The binder covered a largely helical surface of the sulfurtransferase-like selenium metabolism protein YedF, where a tryptophan and a leucine offered a nonpolar patch bordered by lysines, serines and an aspartate. The binder itself was a 70-residue miniprotein with two helices joined by a long loop.

Target sequence: MTKTTVILHSESLGRGSDELGKSMTGAFLLKLWGSDRKPDTIIFYNSAVHLLTEKSSVLDSLTGLSKAGVDLVACQKCIGYYELEKKVVIGRIVEMQEIVGILMKSDKVITP

Starting binder sequence: SEIEEYEILYRRLLRLVERYRRRKRNGEPVNAPDDEGYNGFPLDDELAALMERLLRRLEREIRRLRRAAQ

Structure prediction before any mutation:
Amino acid sequence: MTKTTVILHSESLGRGSDELGKSMTGAFLLKLWGSDRKPDTIIFYNSAVHLLTEKSSVLDSLTGLSKAGVDLVACQKCIGYYELEKKVVIGRIVEMQEIVGILMKSDKVITP
Amino acid sequence: SEIEEYEILYRRLLRLVERYRRRKRNGEPVNAPDDEGYNGFPLDDELAALMERLLRRLEREIRRLRRAAQ
């Protein structure tokens, strides 16, 4: 069984315009939900943890991915930094040790 | 329930697609904030068509789950 992990490093794909990058994140997640091939896990680092909160524009795509069996994993340190403990509505919050474990078990790691 | 969760997702996605298509028909800004305070991310024709495909998949899954519960 091939394990594929996607890492989202921020709310915004790429470096440059935040507006464009956030739009690209939305398109990426919607297209990933529509794809026949899905990762086993999506890890949310740094500002990407905002995508898991109640006002996120991508919650429908993330809900669809979760129901399709994709494990949504948030960095606990990042959640704490942004003070989002009470605002996360999807996914699971884990310590860095578990994130290291997920990455070391992955056959393929994708950073869009 | 699992069926209810799928139905909620279906209705939310349907609302986004219908709003996009209505605004486009009427010559309105397609990605303007709505009055209910929730906005999806910016859409275009390709993404709206993808959402319509996803709606059909959700409908099939809801029918499957309902039959399994009978």

Leucines from both binder helices gathered around the target's Leu30 and Trp33, while the loop lay near its Ser23 and Ser57. The binder's Glu5, Arg12 and Glu46 formed salt bridges with the target's Lys67, Asp60 and Lys31, respectively.

All structures and binding effects described here were computed, not measured. Each variant was made from, and compared with, the best design so far, called the template.

## Methionine at position 13

Changing leucine 13 to methionine brought a large predicted loss in complex formation. In the template, this first-helix leucine rested against the target's Trp33; with methionine, no reliable binding arrangement emerged. Methionine is also nonpolar, but its longer, unbranched and more flexible chain may have suited the space beside the indole ring poorly.

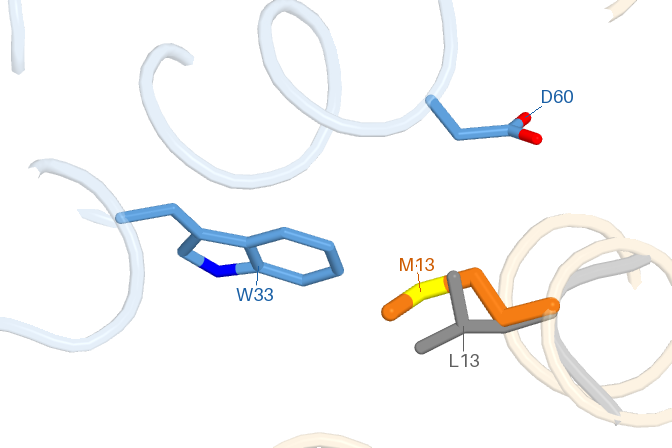
Leucine 13 to methionine, overlaid on the template's pose near target Trp33 and Asp60, with the old side chain gray, the new one orange and target residues blue. Here and below, any dashes link polar atoms that lie close in one sampled model; the description keeps to bonds found in a majority of the models.

## Aspartate at position 40

Relative to the template, the variant changing glycine 40 to aspartate was predicted to bind worse. Both residues only grazed the target's Ser57 from the binder's loop, so the contacts did not explain the decline. An added negative charge may have been unwelcome in this part of the loop.

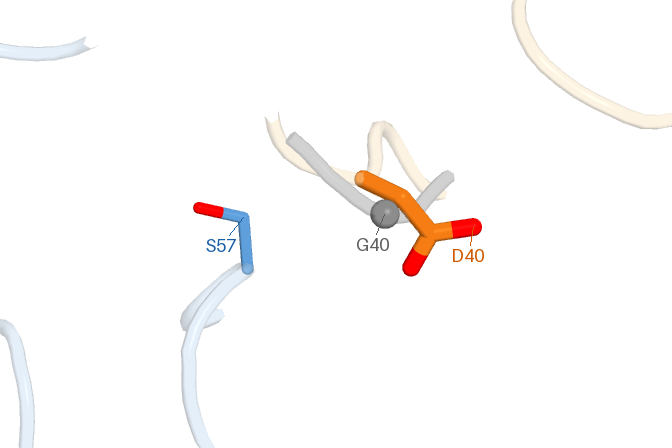
Glycine 40 to aspartate beside target Ser57.

## Leucine at position 39

With asparagine 39 changed to leucine, the modelled binder fell far short of the template. The loop asparagine had made only glancing contact with the target's Ser57, yet the variant could not be placed with confidence. An amide can form hydrogen bonds that leucine cannot, so the asparagine may have helped shape the loop.

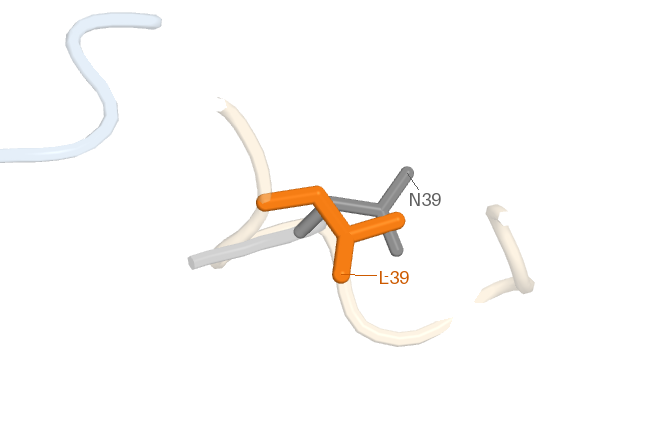
Asparagine 39 to leucine, superimposed on the template's pose, with no target residue near enough to draw.

## Isoleucine at position 41

After the change of phenylalanine 41 to isoleucine, the binder was expected to bind far less avidly. The ring had reached from the loop to the target's Gly26, Leu30 and Ser57, and no convincing complex was found without it. A glycine leaves a shallow hollow on a helix, which a flat ring plausibly covered better than a shorter, branched chain.

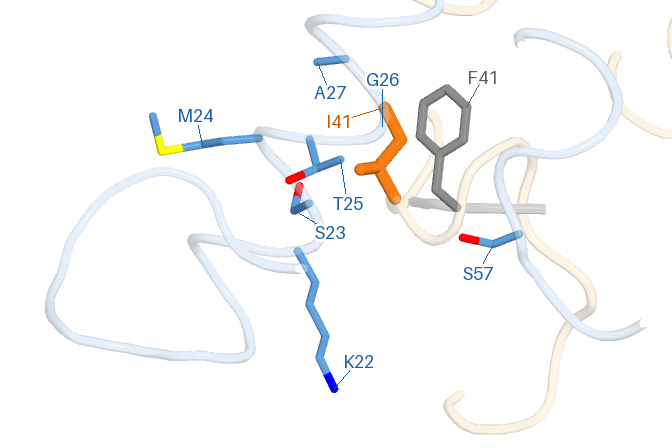
Phenylalanine 41 to isoleucine on the template's pose, among target residues including Ser23, Gly26, Ala27 and Ser57.

## Alanine at position 46

Changing glutamate 46 to alanine severely impaired predicted binding. This second-helix glutamate had paired with the target's Lys31, and the variant's position on the target became uncertain. A methyl group offers a lysine no countercharge, which suggested that the salt bridge mattered.

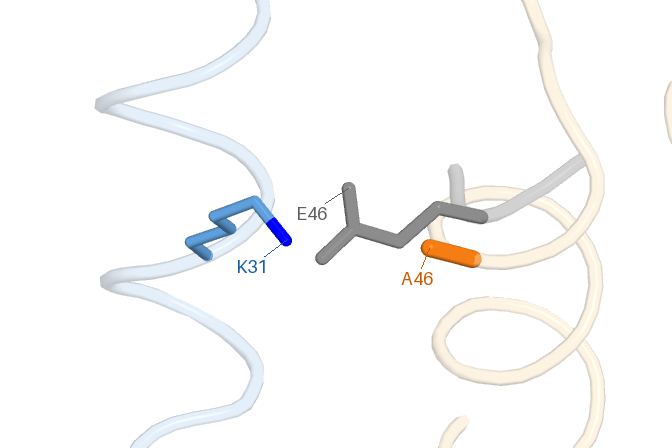
Glutamate 46 to alanine opposite target Lys31.

## Phenylalanine at position 47

Computed binding worsened sharply when leucine 47 was changed to phenylalanine. From the second helix, the leucine had fitted against the target's Ala27, Leu30 and Lys31; the variant had no dependable fit. The larger, rigid ring was probably hard to accommodate so close to the target helix.

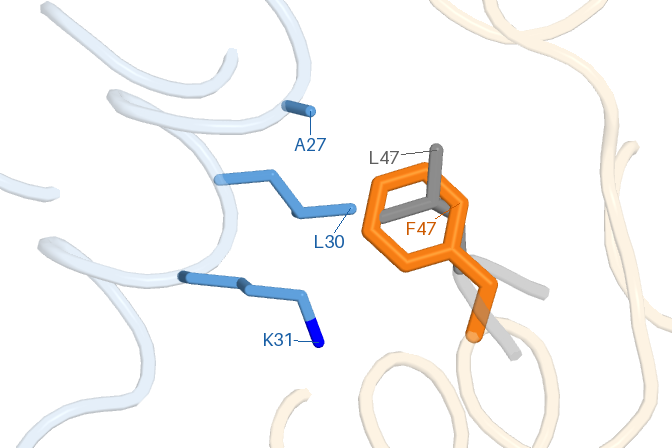
Leucine 47 to phenylalanine near target Ala27, Leu30 and Lys31.

## Positions 38, 39 and 40

Changing tyrosine 38 to aspartate, asparagine 39 to leucine and glycine 40 to aspartate produced a large predicted loss. In the template's loop, Tyr38 had hydrogen-bonded to the target's Asp60, while the other two brushed its Ser57. No trustworthy complex remained. New carboxylates may have repelled Asp60, but the changes at 39 and 40 had each been unfavorable alone, leaving the tyrosine's contribution unresolved.

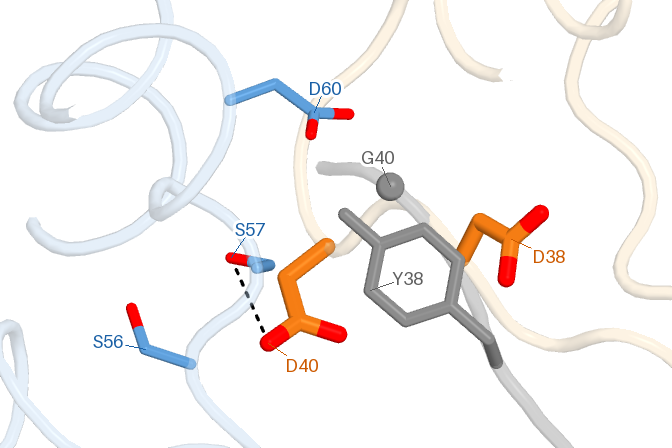
Tyrosine 38 to aspartate and glycine 40 to aspartate, with target Ser56, Ser57 and Asp60.

## Tyrosine at position 41

Compared with the template, the variant changing phenylalanine 41 to tyrosine was predicted to bind far worse. The loop's fit against target Gly26, Leu30 and Ser57 gave way to an uncertain placement, although only a hydroxyl had been added. That group needs room and a hydrogen-bonding partner. Together with the isoleucine result, this suggested a site selective for phenylalanine's shape and nonpolar edge.

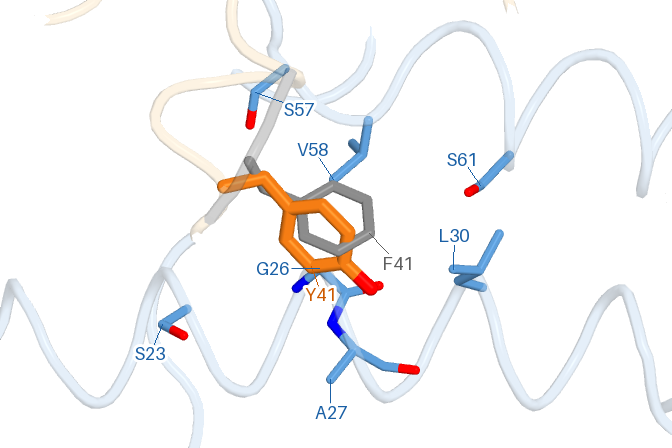
Phenylalanine 41 to tyrosine, overlaid on the template's pose, with target residues including Gly26, Leu30, Ser57 and Val58.

## Positions 13, 42 and 46

A variant changing leucine 13 to alanine, proline 42 to aspartate and glutamate 46 to aspartate greatly underperformed the template in the predictions. Ala13 no longer reached the target's Trp33 and merely skimmed its Asp60. In the loop, Asp42 scarcely met target Ser23, against which the proline had rested, while Asp46 kept the salt bridge to target Lys31. Lost packing was a plausible cause, though the three effects could not be separated.

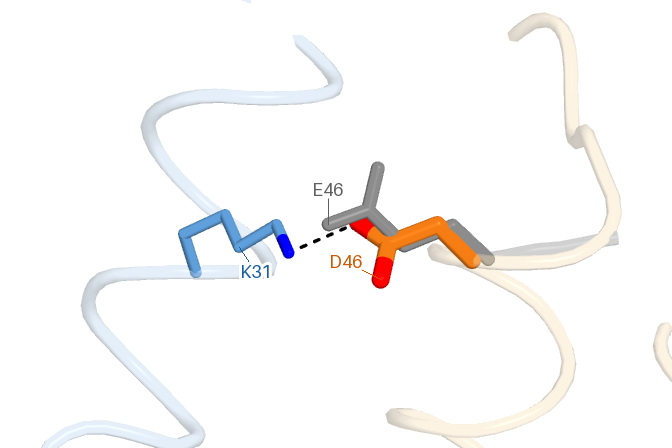
Glutamate 46 to aspartate facing target Lys31.

## Alanine at position 58

With leucine 58 changed to alanine, the binder was expected to hold the target much less tightly. The leucine had met the target's Trp33 from the second helix, and its truncation left no well-defined complex. Alanine favors helices, so the loss more likely reflected missing nonpolar bulk than a disrupted backbone.

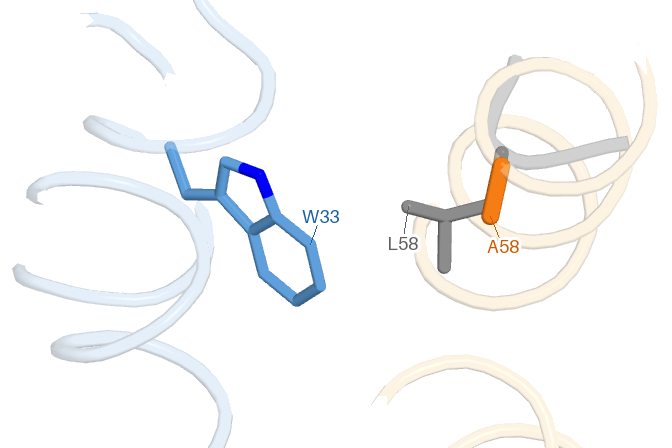
Leucine 58 to alanine next to target Trp33.

## Positions 5, 13 and 54

Changing glutamate 5 to arginine, leucine 13 to glycine and leucine 54 to phenylalanine greatly impaired modelled binding. Glu5 had paired with target Lys67, Leu13 had touched target Trp33, and Leu54 had lain against target Leu30 and Trp33. The variant could not be positioned reliably. Charge repulsion, a glycine-loosened first helix and crowding by the new ring on the second were all possible causes.

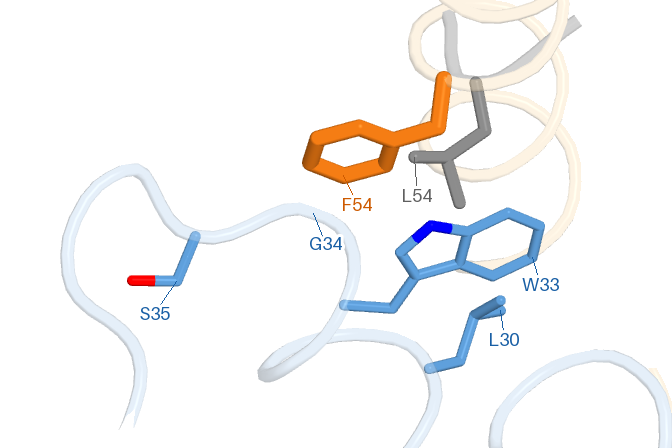
Leucine 54 to phenylalanine on the template's pose, near target Leu30, Trp33, Gly34 and Ser35.

## Positions 9, 12 and 50

Predicted binding worsened steeply on changing leucine 9 to glycine, arginine 12 to histidine and leucine 50 to valine. On the first helix, Leu9 had contacted the target's Trp33, Asp60 and Thr63, and Arg12 had paired with that aspartate. On the second, Leu50 had covered the target's Leu30 and Lys31. No credible arrangement survived. Every replacement was smaller, and histidine is mostly uncharged at neutral pH, so both packing and charge pairing may have suffered.

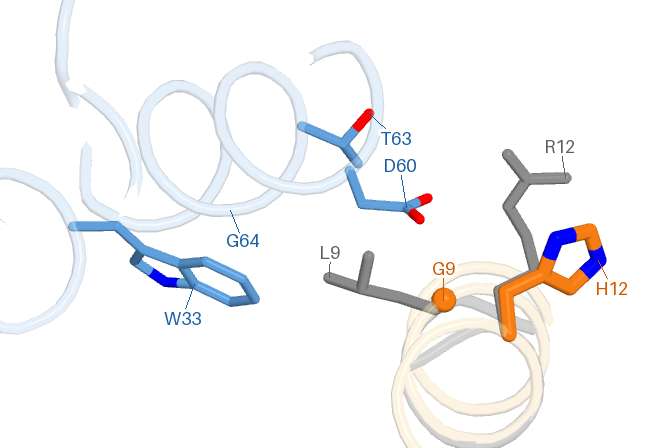
Leucine 9 to glycine and arginine 12 to histidine, superimposed on the template's pose, with target Trp33, Asp60, Thr63 and Gly64.

## Alanine at position 13

Changing leucine 13 to alanine alone caused a large computed loss. Contact with the target's Trp33 again gave way to a faint touch on its Asp60. The binder's Phe41 also exchanged its packing against target Ser57 for a hydrogen bond between their backbones. Alanine was apparently too small for this site, and this change could by itself have accounted for the earlier loss in the variant that also altered positions 42 and 46.

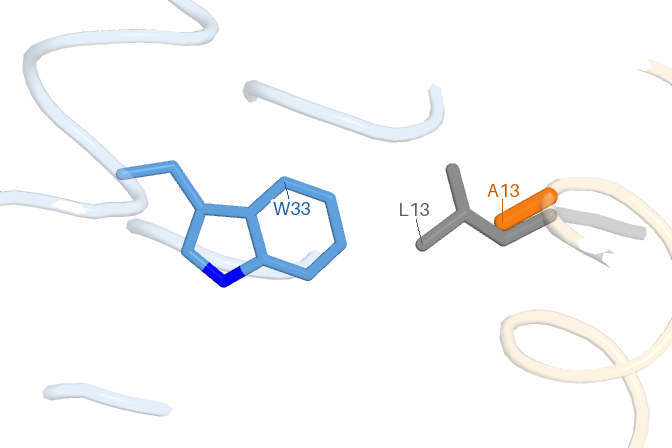
Leucine 13 to alanine beside target Trp33.

## Glutamate at position 12

Relative to the template, the variant changing arginine 12 to glutamate was predicted to bind far worse. The arginine had both lain against the target's Asp60 and formed a salt bridge with it; the variant found no settled position. Reversing the charge presumably turned an attraction into a repulsion.

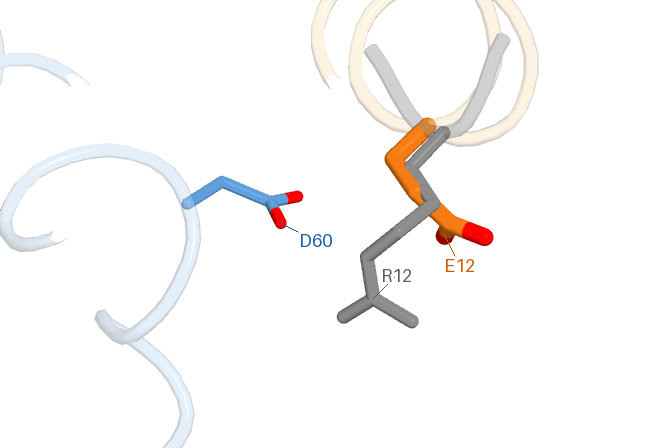
Arginine 12 to glutamate opposite target Asp60.

## Leucine at position 6

With tyrosine 6 changed to leucine, the modelled binder outperformed the template. Both side chains leaned on the target's Lys67 from the first helix, so the contacts gave no clear reason. Leucine may have matched the lysine's hydrocarbon stem better, or steadied the helix through its higher helical propensity. This variant became the template.

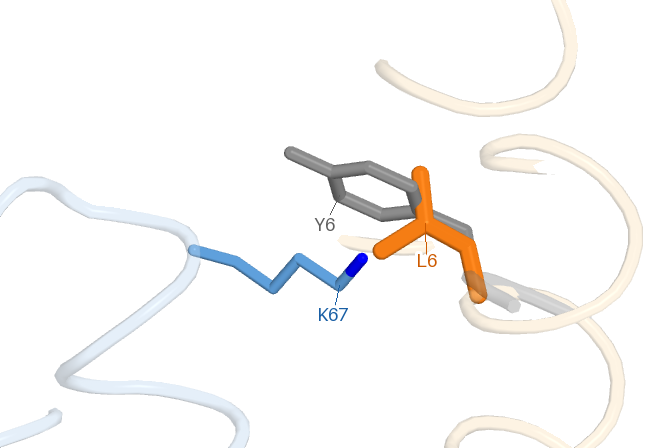
Tyrosine 6 to leucine alongside target Lys67.

## Serine at position 40

After the change of glycine 40 to serine, the binder was expected to bind more avidly. Ser40 still only grazed the target's Ser57, but neighboring Asn39 now settled against the target's Lys55 and Ser57, while binder Leu47 lost contact with target Lys31. The benefit therefore seemed indirect: a small, neutral side chain may have adjusted the loop without the charge that aspartate had introduced. Ser40 joined Leu6 in the template.

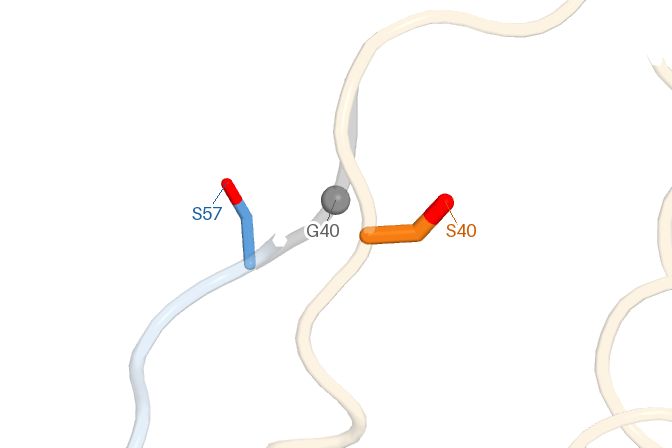
Glycine 40 to serine near target Ser57.

## Positions 13, 46 and 61

Changing leucine 13 to valine, glutamate 46 to aspartate and glutamate 61 to arginine improved predicted binding. Val13 retained contact with the target's Trp33 and also pressed on its Asp60, and Asp46 preserved the salt bridge to its Lys31. On the second helix, Glu61 had lacked a steady partner, whereas Arg61 lay against target Lys67 and hydrogen-bonded to its backbone, an interaction suited to arginine's long reach.

Some packing was lost: binder Asn39 parted from target Lys55, binder Phe41 from target Ser57, and binder Leu54 from target Leu30. The new contacts may have outweighed these losses, but no single change could be credited. All three passed into the template.

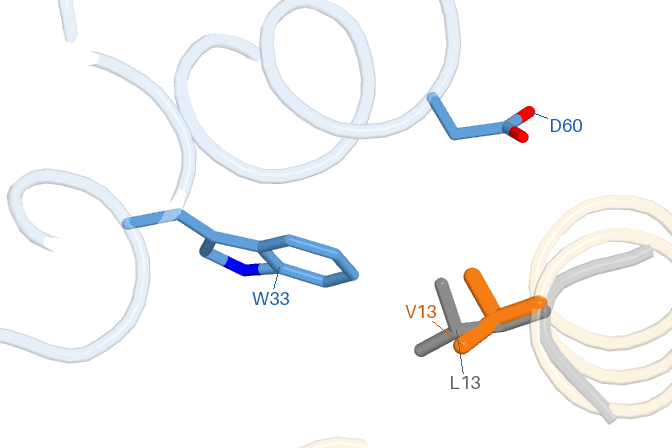
Leucine 13 to valine, with target Trp33 and Asp60.

## Positions 12, 54 and 57

Computed binding worsened greatly on changing arginine 12 to tyrosine, leucine 54 to phenylalanine and arginine 57 to phenylalanine. Tyr12 touched the target's Leu30, Trp33 and Asp60 but could not keep the salt bridge to the last. Residue 54 moved from the target's Trp33 to its Lys31. On the same helix, Phe57 hardly reached target Gly34, which the arginine had both covered and held through a hydrogen bond to the backbone.

The whole binder shifted. Its Ile8 and Val13 gained contact with target Trp33 and Leu30, respectively, but its Glu5 and Leu6 left target Lys67, and its Glu2 approached the like-charged target Asp36. New nonpolar contacts apparently did not repay the lost polar ones, and the template was retained.

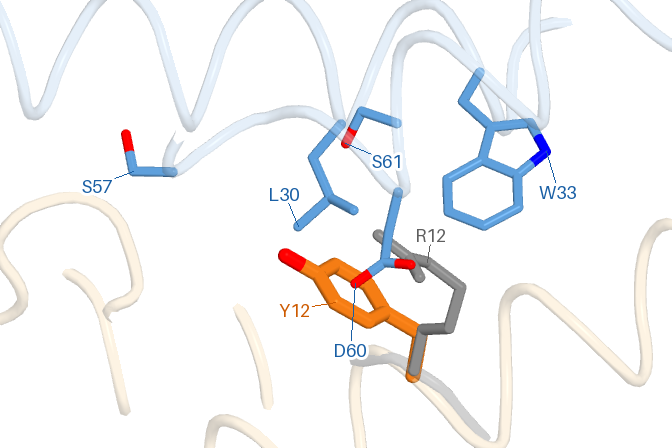
Arginine 12 to tyrosine, with the old binder overlaid on the new pose, near target Leu30, Trp33, Ser57, Asp60 and Ser61.

## The resulting design and the target's preferences

The best design combined tyrosine 6 to leucine, leucine 13 to valine, glycine 40 to serine, glutamate 46 to aspartate and glutamate 61 to arginine. It was predicted to bind far better than the starting design, with a confidently modelled interface.

Final binder sequence: SEIEELEILYRRVLRLVERYRRRKRNGEPVNAPDDEGYNSFPLDDDLAALMERLLRRLERRIRRLRRAAQ

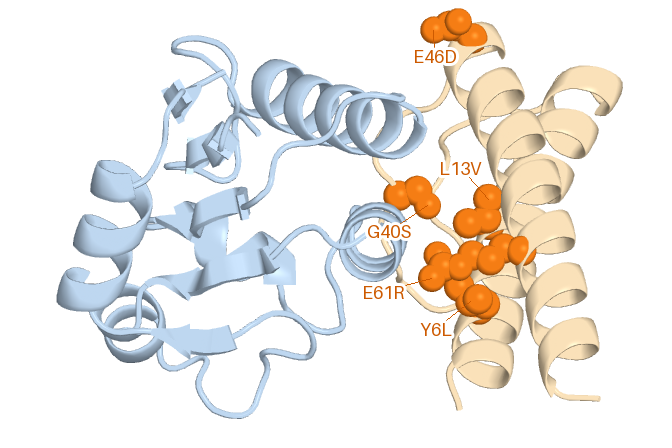
The final complex, with the target pale blue, the binder pale orange and the side chains that differ from the start as orange spheres.

The predictions favored a closely fitted nonpolar center. The binder's Leu9, Val13, Leu54 and Leu58 surrounded target Trp33, while its Phe41, Leu47, Leu50 and Met51 covered target Leu30. Position 13 appeared to need a branched aliphatic side chain, and single changes supported phenylalanine at 41 and leucine at 47 and 58.

Around that center, the predictions favored complementary charges: arginine at 12 for target Asp60, and either acidic residue at 46 for target Lys31. Leucine was preferred at 6, beside target Lys67, and asparagine at 39 with serine at 40 in the loop. The binder's Glu5 and Arg61 also engaged target Lys67, and its Arg57 the backbone of target Gly34, although none of these three was tested alone.

The changes to avoid, by these predictions, were trimming the side chains around target Trp33 to alanine, placing methionine at 13, enlarging residue 47 to phenylalanine, replacing Phe41 even with tyrosine, putting leucine at 39 or aspartate at 40, and removing the charge at 46 or reversing it at 12.